Engineer: The target is the divalent-cation tolerance protein CutA, from unclassified Elusimicrobiota: MKLGSESKHAVKPATYAAILVTCPTRAEAEALAEKMVEHHLAGCVNVVPGIRSIYRWEGKVEKNDEVLLIVKSRMRMLGELTEFVKENHKYSVPEVIAFSIRGGNNAYLNWIGANTQIVVEEREITLPDHPPTPPPAE

The starting antibody Fv, with each chain numbered sequentially, is: VH: QVQLVQSGAEVKKPGASVKVSCKASGYTFTDYSMHWVRQAPGQGLEWMGEIKPNSGKTNYNEKFKSRVTMTRDTSTSTVYMELSSLRSEDTAVYYCARAQVGLLLALWGQGTTVTVSS VL: DIQMTQSPSSLSASVGDRVTITCRASQGIDDNLAWYQQKPGKAPKLLIYSGASSVTGVPSRFSGSGSGTDFTFTISSLQPEDIATYYCQQYKSTPATFGQGTKLEIK

Analyst: Every structure here, and every gain, loss or tie, is computed rather than measured.

Engineer: Would VH V101N make the binder better?

Analyst: Probably not; it looks far worse. In CDR-H3, Val101 rests against the target's Leu41, Glu80 and Phe84, whereas the asparagine variant cannot be placed reliably on the target. A polar amide is presumably costly to bury against leucine and phenylalanine. Valine stays.

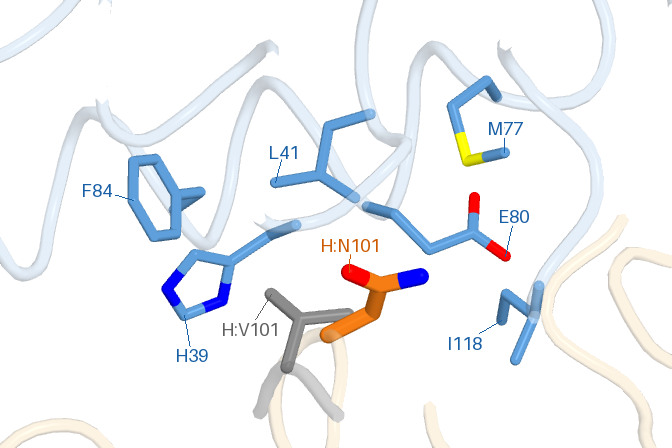
VH V101N laid onto the earlier pose, with the old side chain gray, the new one orange, and target residues including Leu41, Glu80 and Phe84 blue. These views use one predicted model apiece and draw its polar contacts as dashes; the text goes by what most predictions agree on, which may be fewer bonds.

Engineer: Can you tell me whether VL N32Q damages the interface?

Analyst: It is predicted to benefit binding. Asn32 in CDR-L1 only grazes the target's Gly79 and Glu80, while glutamine settles against Gly79. Its extra methylene probably supplies the missing reach. This becomes the working design.

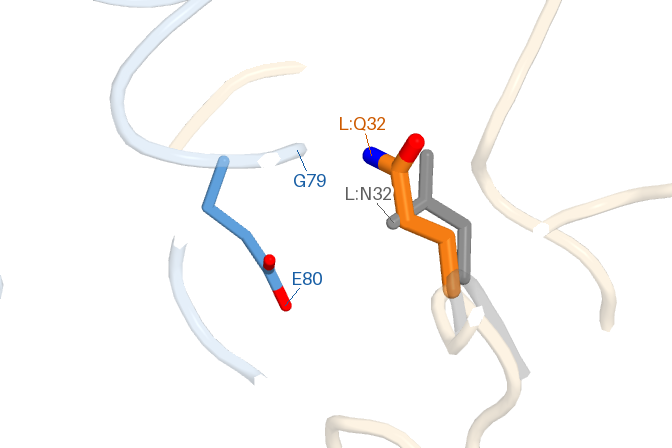
VL N32Q beside target Gly79 and Glu80.

Engineer: Evaluate VH Q100V: better binder, worse binder, or equivalent?

Analyst: Equivalent, by prediction. Gln100 in CDR-H3 hydrogen-bonds with target His39 and leans on Ile118; valine keeps only the latter contact. Nearby, VH Val101 trades target Leu41 for Glu83, and the VH Gly102 backbone bonds to target Glu87, so gains may offset losses. The change is not kept.

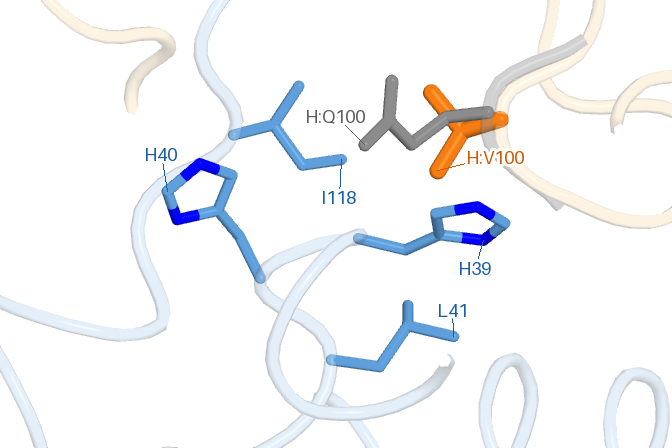
VH Q100V with target His39, Leu41 and Ile118.

Engineer: Quick sanity check on VH D31E: gain, loss, or wash?

Analyst: A predicted wash. This CDR-H1 residue gains a backbone hydrogen bond to target His39, but its negative charge still lies near target Glu38, so any repulsion likely remains. The working design is unchanged.

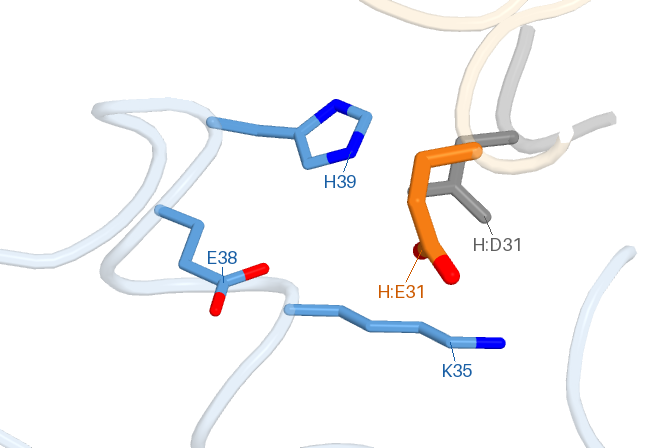
VH D31E near target Lys35, Glu38 and His39.

Engineer: Would the VH Q100Y variant be a stronger or a weaker candidate?

Analyst: Neither; it is modelled as equivalent. Tyrosine keeps a hydrogen bond to the target's His39 backbone and lies against His39, Leu41 and Ile118. However, VH Val101 again exchanges target Leu41 for Glu83, so the loop may simply be redistributing its contacts. The working design keeps glutamine.

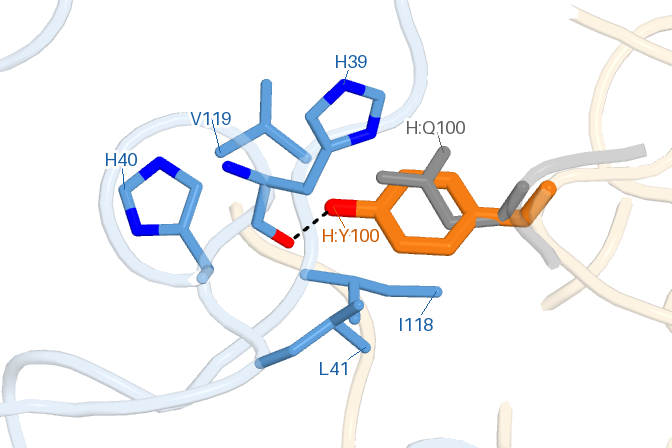
VH Q100Y among target His39, Leu41 and Ile118.

Engineer: Would VH G102I improve the binder?

Analyst: Probably not; the prediction is worse. Gly102 in CDR-H3 hardly reaches target Glu87. Isoleucine meets target Glu83, and VL Tyr49 picks up target Met77, so the contacts don't explain the loss. The loop may need glycine's backbone freedom, and glycine stays.

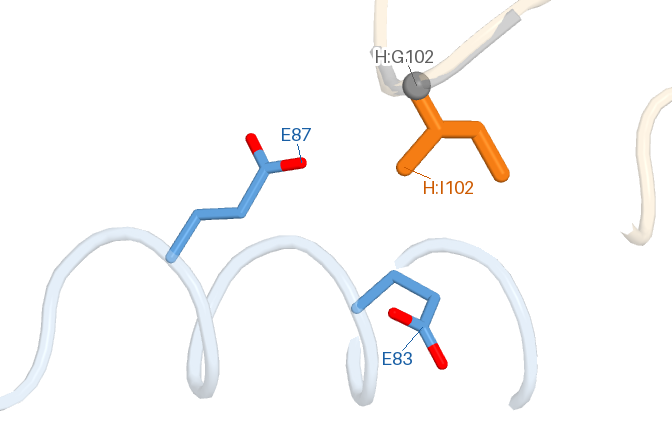
VH G102I by target Glu83 and Glu87, with the old binder laid onto the new pose.

Engineer: Does VL S50D damage the interface?

Analyst: Yes, predicted binding suffers severely. Ser50 in CDR-L2 nestles against target Arg76, bonds to it through the backbone, and hydrogen-bonds to target Glu80. With aspartate, no dependable binding arrangement emerges. The likely cause is replacing a hydrogen-bond donor with a negative charge beside Glu80. Serine stays.

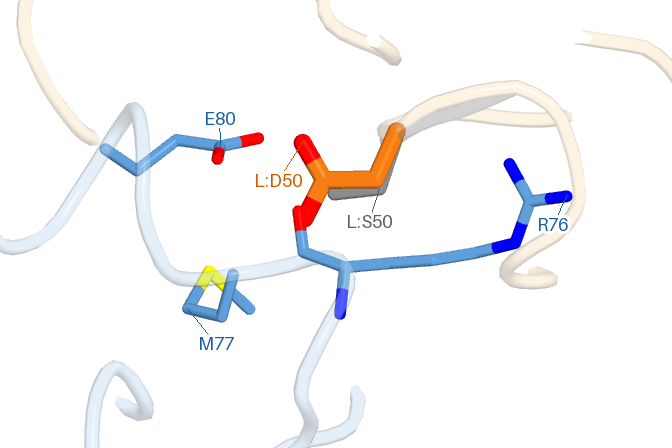
VL S50D laid onto the earlier pose, with target Arg76, Met77 and Glu80.

Engineer: How does VL D31Y rate: better, worse, or equivalent?

Analyst: A better binder, as computed. Asp31 in CDR-L1 lies against target Arg76 and forms a salt bridge with it. Tyrosine keeps the contact without the bridge, while VL Ala52 and Gly66 lose their contacts with that arginine. An aromatic face can pair well with arginine, which may outweigh those losses. Tyr31 joins the working design.

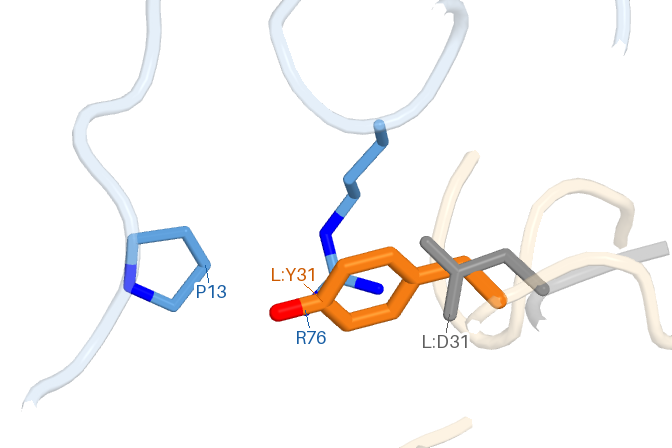
VL D31Y with target Pro13 and Arg76.

Engineer: Is VH L107M a gain, a loss, or a wash?

Analyst: A wash in the predictions. Leu107 in CDR-H3 only brushes target Val120. Methionine makes fuller contact and the binder shifts on the target, apparently with no net benefit. Leucine stays.

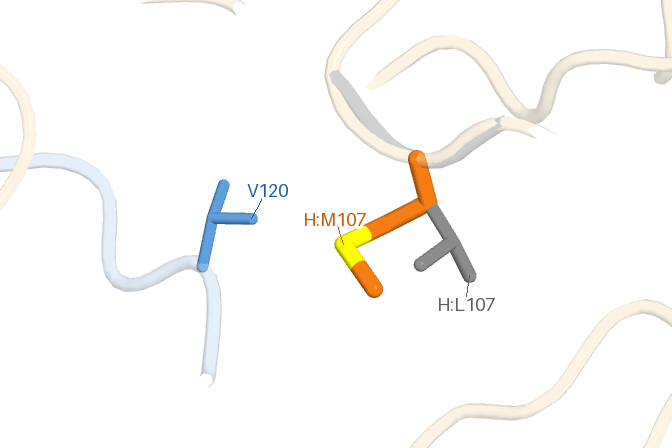
VH L107M near target Val120, with the old binder laid onto the new pose.

Engineer: Would VL G51I give a stronger or a weaker candidate?

Analyst: Weaker, the prediction suggests. Either residue at this CDR-L2 position makes only glancing contact with target Arg76, but with isoleucine, neighbouring VL Ser50 no longer rests against that arginine. A branched side chain may distort the turn, so glycine stays.

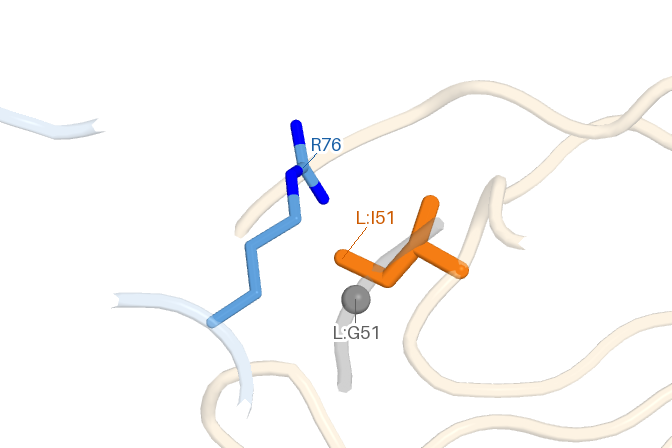
VL G51I beside target Arg76.

Engineer: Would VH D31E + VH L104P + VL S53T + VL T56L make the binder better?

Analyst: Probably, yes; it is predicted to improve. VH Pro104 sits against target Ile118, which leucine scarcely reached, and VL Thr53 meets target Arg74, where serine only skimmed Arg76. VL Leu56 loses threonine's side-chain hydrogen bond but keeps the backbone pairing with target Ile118 and the contact with Val119. VH Glu31 bonds to target His39.

The pose also shifts, moving VH Gln100 from target Ile118 to Phe84. Closer packing may explain the gain, but no single change can take the credit. All four enter the working design.

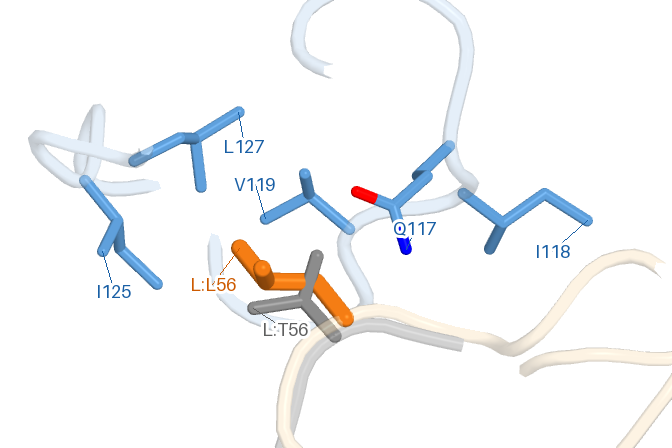
VL T56L with target Gln117, Ile118 and Val119.

Engineer: Can you tell me whether VH E31H + VH K52R + VH Q100T + VL S50R harms the interface?

Analyst: Yes, binding is expected to suffer greatly. The new contacts don't explain it: VH His31 hydrogen-bonds to target Glu38, VH Thr100 adds target Leu41, and VH Arg52 and VL Arg50 form salt bridges with target Glu87 and Glu80, respectively.

However, VL position 50 no longer lies against target Arg76, and VL Gln32, Ala52 and Thr53 come away from target Gly79, Arg76 and Arg74. Arginine may be too bulky for serine's place, though this variant cannot isolate that. None of these changes is kept.

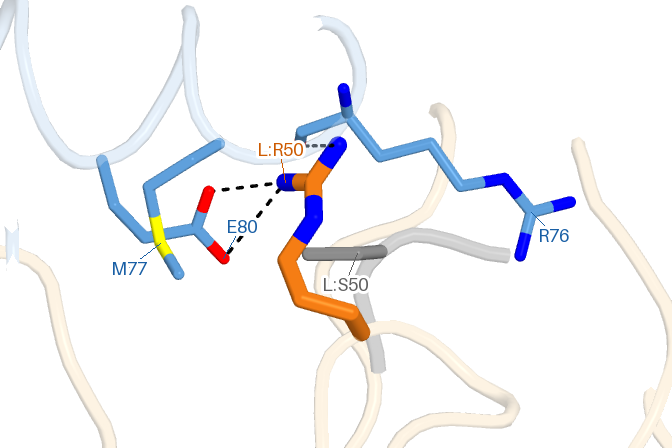
VL S50R with target Arg76, Met77 and Glu80.

Engineer: Evaluate VH P104M: better, worse, or equivalent?

Analyst: A worse binder, as modelled. Methionine keeps target Ile118 and adds Glu80, but VH Gln100 swings from target Phe84 back to Ile118, and VH Lys52 loses target Glu87. Proline's rigid ring may hold CDR-H3 in a more useful shape. It stays.

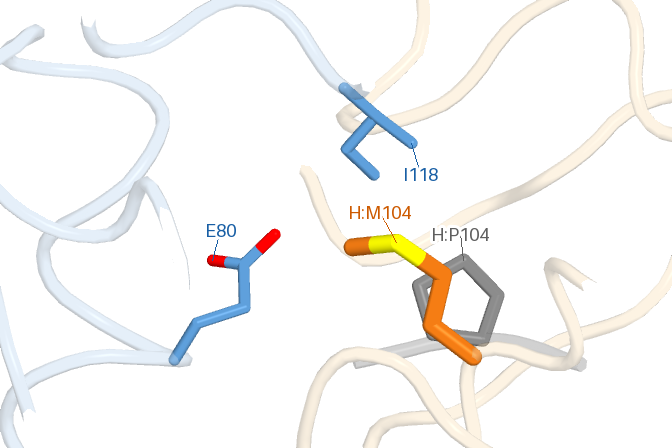
VH P104M by target Glu80 and Ile118.

Engineer: Quick check on VL A52G: gain, loss, or wash?

Analyst: A computed wash. Removing the methyl group in CDR-L2 leaves little contact with target Arg76, suggesting that this particular contact is dispensable. The working design keeps alanine.

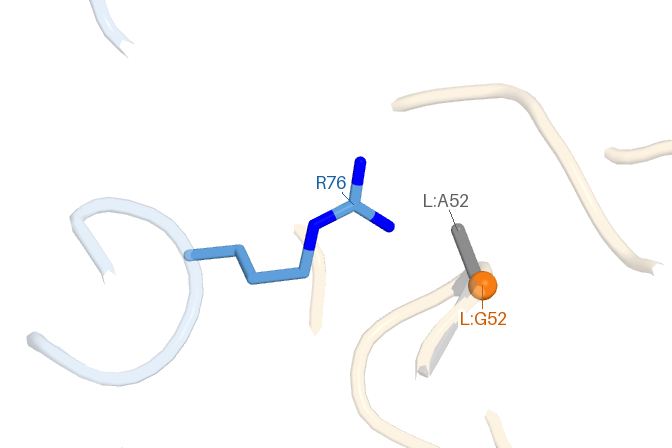
VL A52G near target Arg76.

Engineer: On the current working design, would VH Q100Y be stronger or weaker?

Analyst: Stronger, according to the prediction. Glutamine touches target His39 and Phe84 and hydrogen-bonds to His39. Tyrosine gives up that bond but spans His39, Leu41 and Phe84, while VH Lys52 loses its packing against target Glu87. The same change was neutral when it faced target Ile118, so the shifted pose may offer the ring a better seat. It is carried forward.

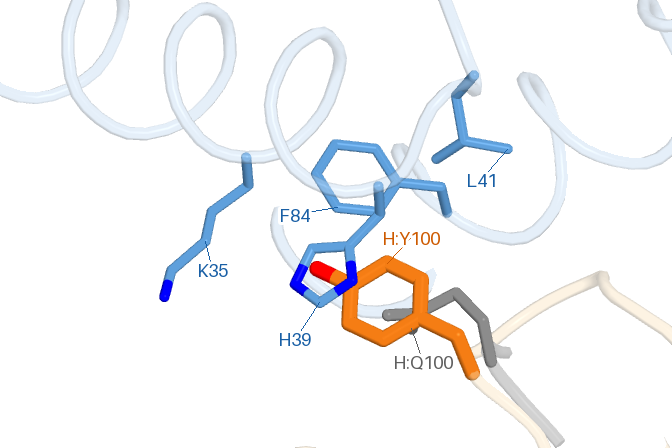
VH Q100Y among target Lys35, His39, Leu41 and Phe84.

Engineer: Would VL S93K make the binder better?

Analyst: Probably not; predicted binding looks unchanged. Neither serine nor lysine at this CDR-L3 position makes lasting contact with the target, which probably explains the indifference. Serine stays.

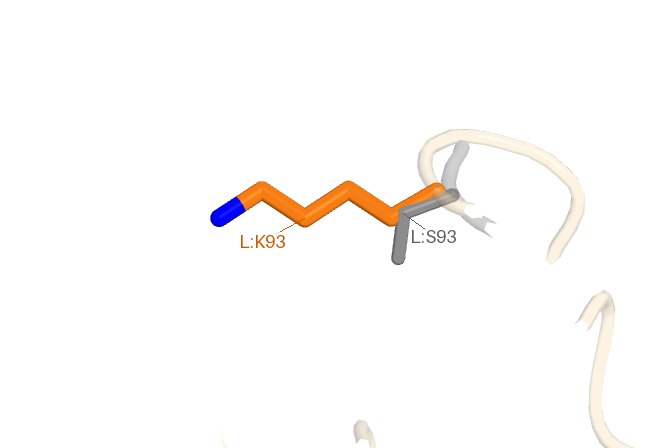
VL S93K, with no target residue close enough to be drawn.

Engineer: Which design is best overall?

Analyst: The one carrying VH D31E + Q100Y + L104P and VL D31Y + N32Q + S53T + T56L. It is predicted to be far better than the start, with a confidently modelled interface: VH: QVQLVQSGAEVKKPGASVKVSCKASGYTFTEYSMHWVRQAPGQGLEWMGEIKPNSGKTNYNEKFKSRVTMTRDTSTSTVYMELSSLRSEDTAVYYCARAYVGLPLALWGQGTTVTVSS VL: DIQMTQSPSSLSASVGDRVTITCRASQGIDYQLAWYQQKPGKAPKLLIYSGATSVLGVPSRFSGSGSGTDFTFTISSLQPEDIATYYCQQYKSTPATFGQGTKLEIK

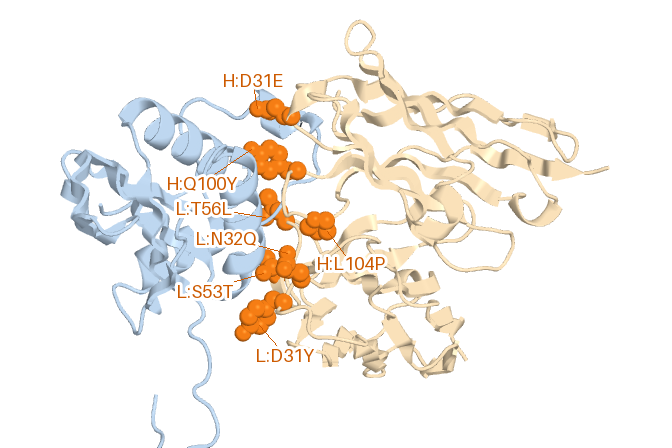
The final complex, with the target pale blue, the binder pale orange, and side chains that differ from the start as orange spheres.

Engineer: What does this target want from a binder?

Analyst: The predictions favor a nonpolar CDR-H3 over the target's Leu41, Phe84 and Ile118. That means tyrosine at VH 100 once it faces Phe84, valine at 101 and proline at 104, with the untested VH Leu103 packing alongside.

Around target Arg76, Gly79 and Glu80, they favor an aromatic ring at VL 31, glutamine's reach at VL 32 and a small hydrogen-bond donor at VL 50. VL Tyr91 also bonds to target Glu80, while VL Tyr49 and the backbone of VL 54 and 56 hold the target's Thr116 to Ile118 stretch, though no variant tests these alone.

They disfavor a polar amide at VH 101, an acid or possibly a bulky residue at VL 50, and branched bulk in place of VH Gly102 or VL Gly51. Extra contacts and salt bridges do not reliably help; side chains that fit while preserving their neighbours' contacts and the loop's shape appear the safer choice.